# Designing a minibinder against a putative Geobacter nuclease

Target, a putative nuclease from Geobacter (possibly one domain of it): MVKRGASIVAVLLTGLCYTPTNAHVVSAAGRDFAYTSTSGGRVTRVWDGDTVVITPPWGRSFTCRLYGIDAPETPGKGVPGQPHGAAAAAKLRKLVLGRDVAVKLTGERSYKRQIGIIMLDGVDVNQEMVRRGYAWAYVRYLRRPYVSDYLGAEQKARQARRGLWRDRNPMPPWEFRRMLRKWRR

Starting binder: MDEDEKTVLKMIKFFLKRGKNKILKKLLRKYFKQYPDEKEFKKELKKELKNTKVEKFLKKILK

In silico complex, binder last:
Amino acid sequence: MVKRGASIVAVLLTGLCYTPTNAHVVSAAGRDFAYTSTSGGRVTRVWDGDTVVITPPWGRSFTCRLYGIDAPETPGKGVPGQPHGAAAAAKLRKLVLGRDVAVKLTGERSYKRQIGIIMLDGVDVNQEMVRRGYAWAYVRYLRRPYVSDYLGAEQKARQARRGLWRDRNPMPPWEFRRMLRKWRR
Amino acid sequence: MDEDEKTVLKMIKFFLKRGKNKILKKLLRKYFKQYPDEKEFKKELKKELKNTKVEKFLKKILK
Repeated sequence: MVKRGASIVAVLLTGLCYTPTNAHVVSAAGRDFAYTSTSGGRVTRVWDGDTVVITPPWGRSFTCRLYGIDAPETPGKGVPGQPHGAAAAAKLRKLVLGRDVAVKLTGERSYKRQIGIIMLDGVDVNQEMVRRGYAWAYVRYLRRPYVSDYLGAEQKARQARRGLWRDRNPMPPWEFRRMLRKWRR
Repeated sequence: MDEDEKTVLKMIKFFLKRGKNKILKKLLRKYFKQYPDEKEFKKELKKELKNTKVEKFLKKILK
């Protein structure tokens, strides 16, 4: 009886270890949005074409990195920016600065920044930046259900030669960042 | 020059100061093709690269 009770305890412990969380493990590194929570507040600052500060009415301000997009770099810390970086920052300011937005948070962080999708008047601002040619769809980090829409928005911006796509061979921001890392060695 | 051309010139100056000639040649190829008709950009580029290790390379891509 006791030894069968020990087997029962081992089965219960094994059962706890066998909780079906393969989706959680996959969503921690997987293809779908792991979690979505909604936050919101006023956009009180725009740092560049993919980073803003949001000030909720009842909480601390937080920095939001715009999910799934990558805008041309602006200058910082004695380092030059990219062509179209200033235009991307200016466009994002025009769209959201001083406005009350909703934010779909991924639950992930990039350093000290939260990562999210900015919603304003039913519009996905992240996608709008891509559609207008101010940012790249950042395929490496895009998940379902957003990946097809963001890629489609970029394809349309390229075909229409909008914004940065007026350039013959625009340098992606991740390539620019790689080039800067090589300099620092 | 417009803001984008100024930004490229600052980028070129940045790597020039740091002696990154391989990166610099890559940037020159990319952005010279980007602004083929911009006389002021080309003038400032020639000025900045005069008496540098990449001046001969710049003369090649200028035709």

All structures and outcomes here are computed predictions, and none comes from a binding measurement.

## M11F, F14M and K33A

What happens when the starting binder receives M11F, F14M and K33A?

Result: The modelled interface deteriorates sharply. In the starting design, first-helix residue M11 rests on target P80 and F176, and its neighbor F14 covers target V79, P80 and W183. K33, in the second helix, only grazes target R168. The candidate has no reliable placement on the target. Exchanging flexible methionine and flat phenylalanine may spoil the hydrophobic fit, but the changes cannot be judged separately.

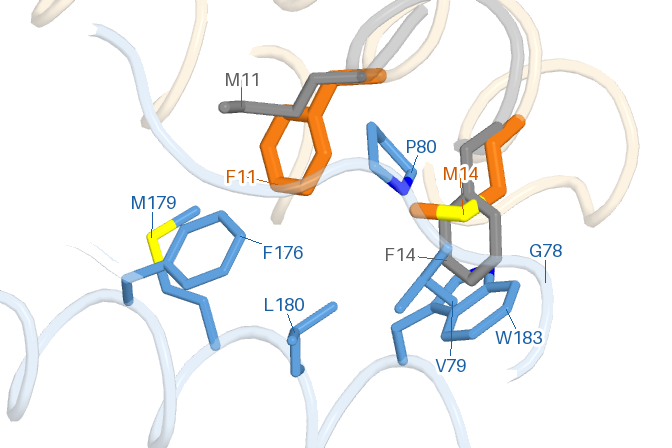
F14M and M11F near target V79, P80, F176 and W183, with old side chains in gray, new ones in orange and target residues in blue. Dashes in these pictures mark polar contacts in a single prediction; the text counts only contacts that most of the models share.

## D4K, Y31N and Q34M

How does the starting design respond to D4K, Y31N and Q34M?

Result: There is a large predicted loss, and no dependable pose. Binder D4 had packed against target P83 and H84, hydrogen bonding to the histidine's side chain and backbone. From the second helix, Y31 touched target P83 and Q34 hydrogen bonded to target D167. Lysine cannot accept hydrogen bonds, asparagine lacks a ring and methionine is a poor polar partner, so any of the changes could contribute.

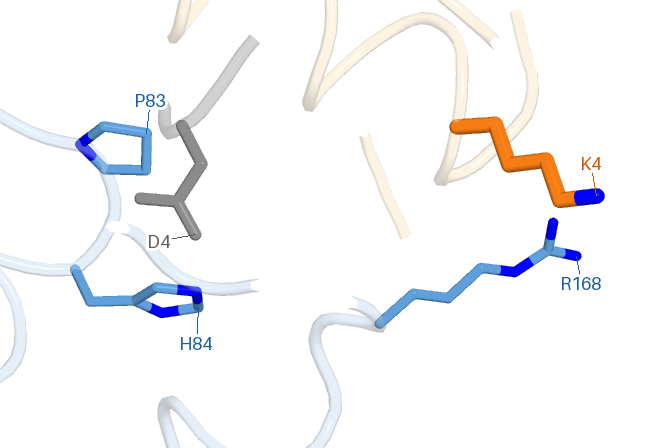
D4K, laid onto the earlier design's pose, with target P83, H84 and R168.

## D4N

What does D4N do by itself?

Result: The modelled interface improves. Binder N4 keeps the aspartate's packing on target P83 and H84 and its hydrogen bonds to H84, so the contacts do not explain the gain. A neutral amide of the same size may be easier to bury than a charged carboxylate. This candidate becomes the current lead.

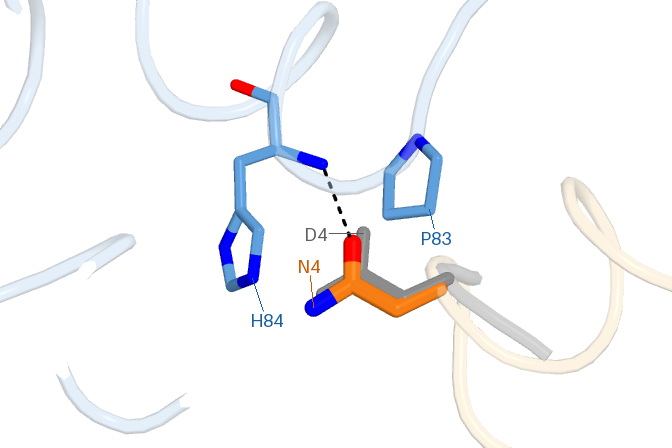
D4N beside target P83 and H84.

## L28I, Q34E and P36K

How does the current lead fare with L28I, Q34E and P36K?

Result: The combination is predicted to be beneficial. Binder Q34 had packed on target D167, whereas E34 also packs on target R168 and hydrogen bonds to the backbone of R168 and N169. These additions may outweigh the like charges now close together: binder E34 near target D167, and binder loop residue K36 near target R168, which P36 only brushed. Neither residue at binder position 28 steadily touches the target. No single change can be credited, and all three carry forward.

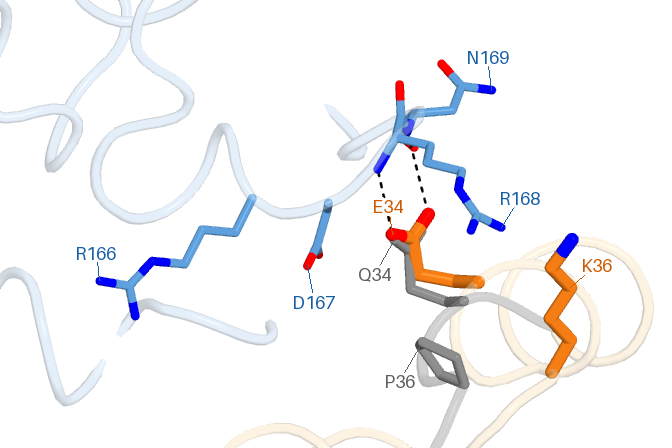
Q34E and P36K with target R166, D167, R168 and N169.

## K20E and E34Q

What follows from combining K20E with E34Q, which restores the original glutamine?

Result: The pair gives a predicted gain. Binder loop residue 20 still packs on target W183, but as glutamate it also forms a salt bridge with target K182. Q34 removes the like-charge pairing with target D167 and keeps a backbone hydrogen bond to R168, though it gives up the bond to N169 and the packing on R168. Elsewhere, binder F14 reaches target L180 and binder I23 leaves target W183. Better charge matching at either site could explain the gain. Both changes enter the current lead.

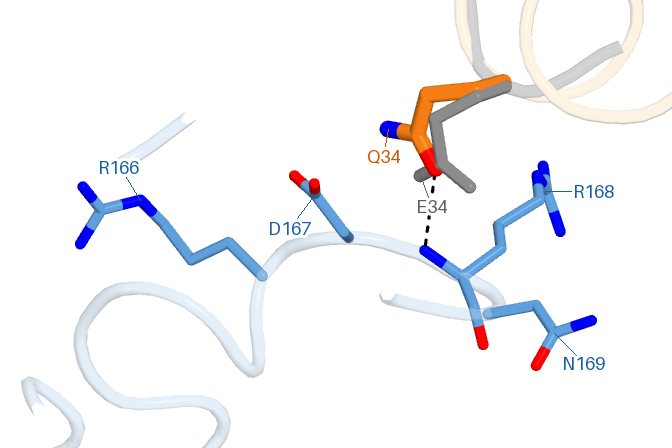
E34Q with target R166, D167, R168 and N169.

## M11A and K30H

What is the effect of M11A together with K30H?

Result: A large loss is predicted. Binder A11 still touches target P80 but no longer reaches F176, probably leaving a hydrophobic gap. In the second helix, H30 preserves the lysine's packing on target M171 and its hydrogen bond to the N169 backbone, and adds packing on N169. The salt bridge from binder E20 to target K182 disappears.

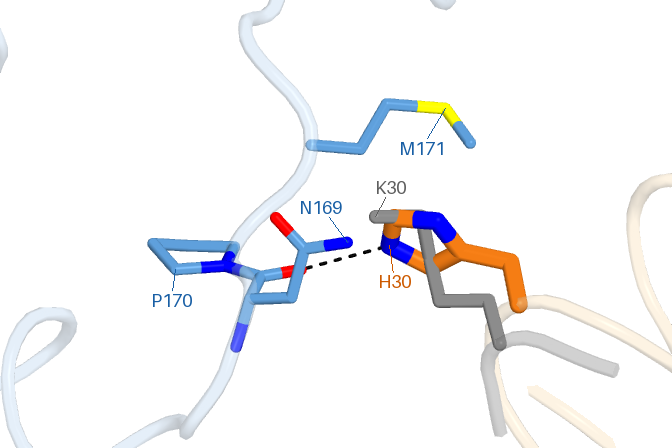
K30H with target N169, P170 and M171.

## K30H

How does K30H perform alone in the current lead?

Result: It is predicted to be deleterious. Binder H30 again keeps the local contacts and packs on target N169. Farther away, binder I23 gains target W183, but binder F14 loses target L180, binder F15 loses target M179, and the E20 salt bridge breaks. The shorter, stiffer histidine may shift how the binder sits. The loss is smaller than in the previous candidate, suggesting that M11A did additional harm there.

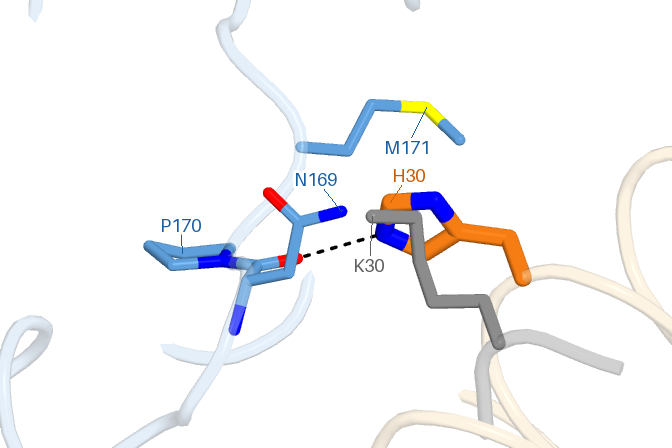
K30H on its own, beside target N169, P170 and M171.

## K30H and I61L

What if K30H is paired with I61L?

Result: The modelled interface deteriorates relative to the current lead. Binder position 61, in the fourth helix, has no steady target contact with either side chain. Binder Q34 gains packing on target R168 and a hydrogen bond to the N169 backbone, but the hydrophobic contacts and salt bridge lost with K30H alone are still missing. The histidine is therefore the likelier cause.

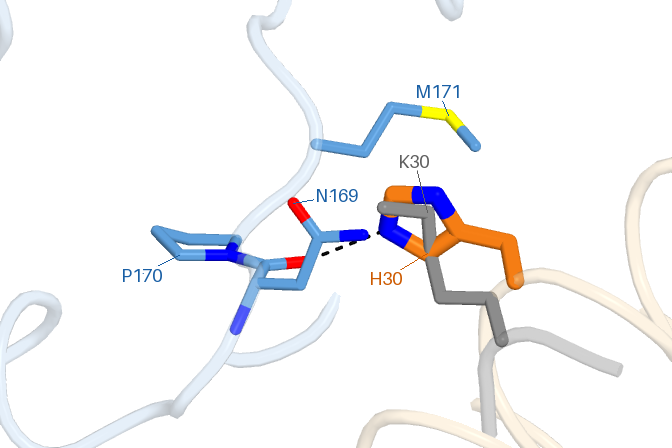
K30H, from the candidate also carrying I61L, with target N169, P170 and M171.

## L24A and K33N

How do L24A and K33N, both in the binder's second helix, affect the prediction?

Result: They bring a predicted loss. Position 24 makes no steady target contact before or after, and position 33 only skims target R168. Even so, binder F15 loses target L180 and W183, and binder E20 loses its salt bridge. The local contacts do not account for this, although L24 may support the fold that positions those residues.

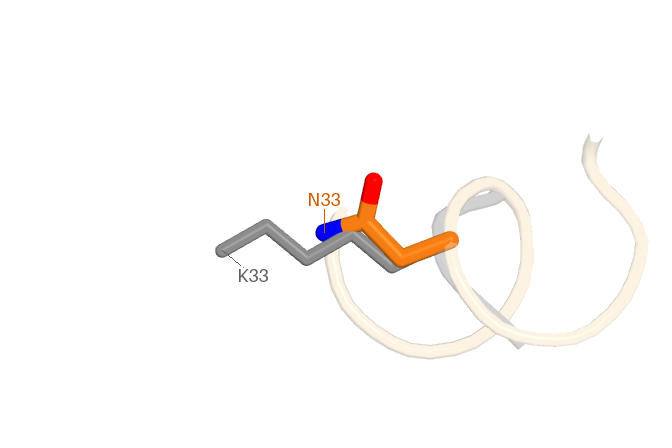
K33N, with no target residue close enough to be drawn.

## N4L, F15Y and E20R

What should we expect from N4L, F15Y and E20R?

Result: The set is predicted to be strongly deleterious, with no trustworthy pose. Leucine cannot reproduce the side-chain hydrogen bonding of binder N4 to target H84. Tyrosine adds a hydroxyl where binder F15 lay against target M179, L180 and W183, and arginine puts a positive charge where binder E20 paired with target K182. Each is a plausible cause, but their shares are unknown.

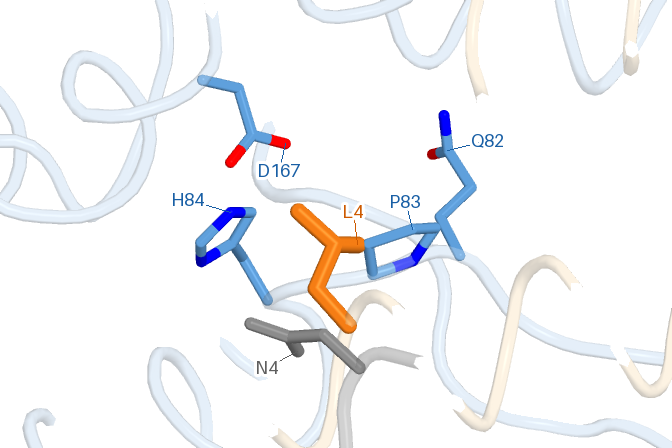
N4L, laid onto the earlier design's pose, with target Q82, P83, H84 and D167.

## F14Y and K33E

Where do F14Y and K33E take the current lead?

Result: The predicted loss is large, and the binder finds no convincing position. Binder F14 had nestled among target V79, P80, L180 and W183, while binder K33 made only glancing contact with target R168. A hydroxyl may fit poorly in that nonpolar patch, although the charge reversal at position 33 could also matter.

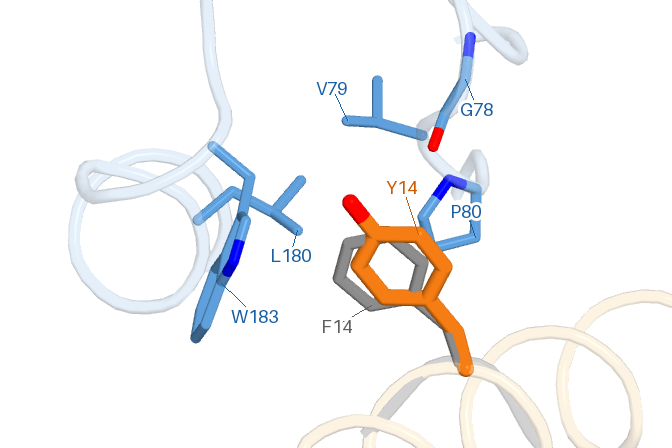
F14Y, laid onto the earlier design's pose, with target G78, V79, P80, L180 and W183.

## E20R and K26R

What happens with arginine at both sites, E20R and K26R?

Result: The modelled interface deteriorates greatly. In the binder's second helix, R26 retains the salt bridge that K26 makes with target E175. Binder R20 still packs on target W183 but cannot pair with K182, and binder F14 loses target V79. The charge reversal at position 20 is the more likely culprit, though it is not tested alone.

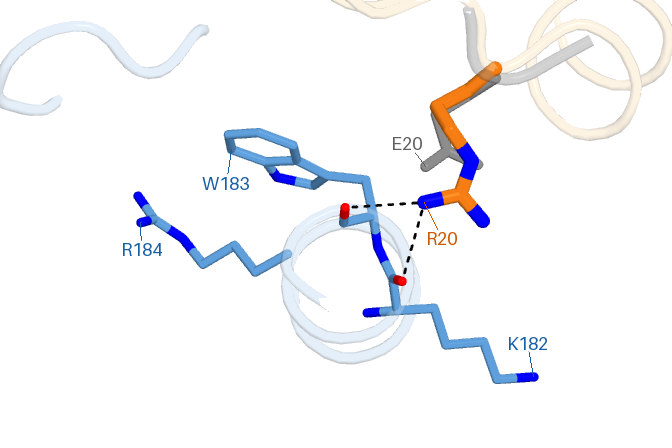
E20R with target K182, W183 and R184.

## M11A and K33S

How does M11A behave alongside K33S?

Result: This candidate shows a large predicted loss. Binder A11 again keeps target P80 and loses F176, while S33 remains as marginal to target R168 as the lysine was. Binder K30 trades its backbone hydrogen bond for side-chain bonding and packing at target N169, and binder Q34 gains a hydrogen bond to target D167. These polar adjustments apparently cannot replace the methionine's hydrophobic reach.

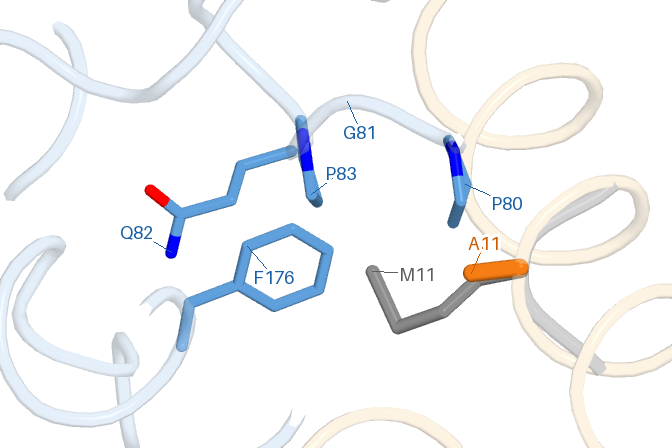
M11A with target P80, G81, Q82, P83 and F176.

## K10R, Y31L and Q34N

What comes of K10R, Y31L and Q34N?

Result: A severe loss is predicted, and the pose becomes too uncertain to read. Binder K10, in the first helix, had scarcely met target P80. Binder Y31 packed on target P83, and binder Q34 reached target D167 and the R168 backbone. Losing the ring or shortening the amide side chain may undo these contacts, but neither change is isolated.

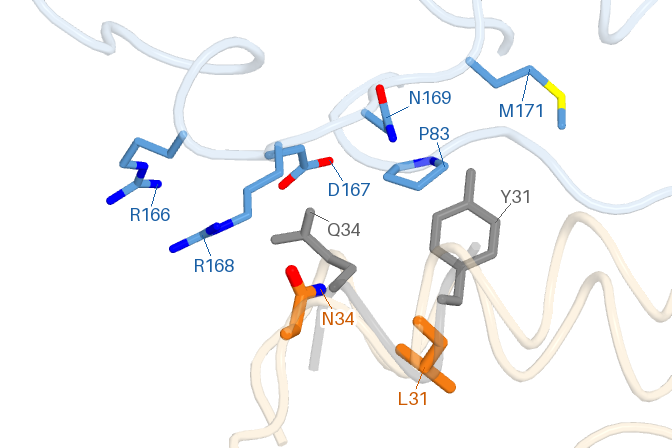
Q34N and Y31L, laid onto the earlier design's pose, with target P83, D167, R168, N169 and M171.

## M11N and R18F

How does the current lead respond to M11N and R18F?

Result: The pair is predicted to be highly deleterious. Binder N11 touches target P80 and adds a hydrogen bond to the G81 backbone, but loses F176. In the same helix, F18 packs on target W183 as R18 did. Binder I23 gains target W183, while binder F14 loses target L180 and the E20 salt bridge vanishes. As with alanine, failure to reach F176 may be central, though R18F could contribute.

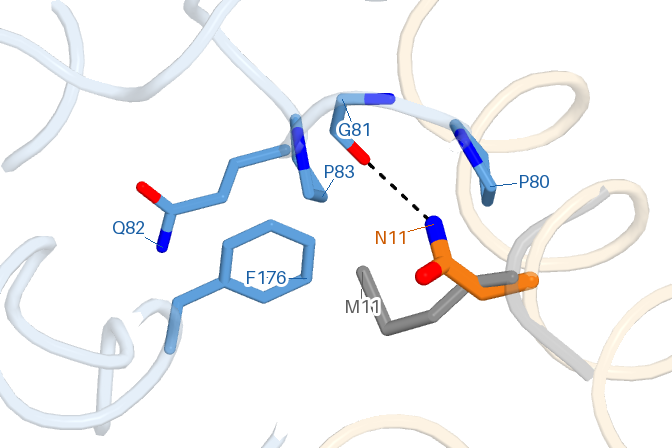
M11N with target P80, G81, Q82, P83 and F176.

## The resulting design

The best design carries D4N, K20E, L28I and P36K. It has a confidently predicted interface and represents a large predicted gain over the start.

Final binder: MDENEKTVLKMIKFFLKRGENKILKKLIRKYFKQYKDEKEFKKELKKELKNTKVEKFLKKILK

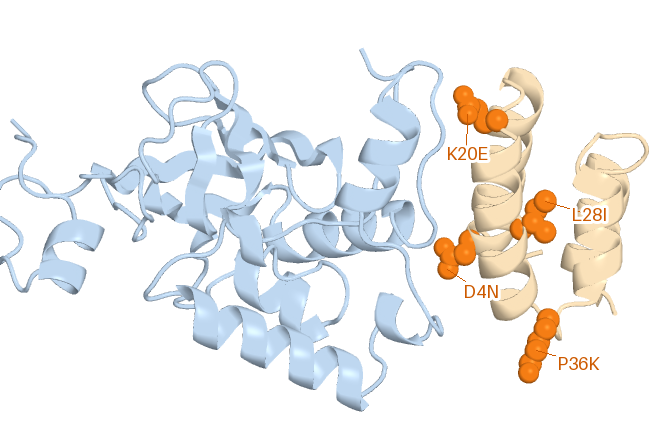
The final complex, with the target in pale blue, the binder in pale orange and side chains that differ from the start as orange spheres.

## What this target wants from a binder

The predictions favor a hydrophobic center: binder M11 spanning target P80 and F176, with binder F14 and F15 covering target V79, P80, M179, L180 and W183. Binder I23 and L27 add packing on target M179, R18 on target W183, and T7, V8 and Y31 on target P83.

Around this center, they favor a small neutral amide at binder position 4 for target H84, an acid at 20 for target K182, and a base at 26 for target E175. Lysine at 30 and glutamine at 34 suit the target loop from D167 to M171.

They disfavor histidine at binder position 30. They also argue against short side chains at 11, arginine at 20, tyrosine at 14 or 15, and smaller residues at 24 or 31, although those changes were tested only in combinations.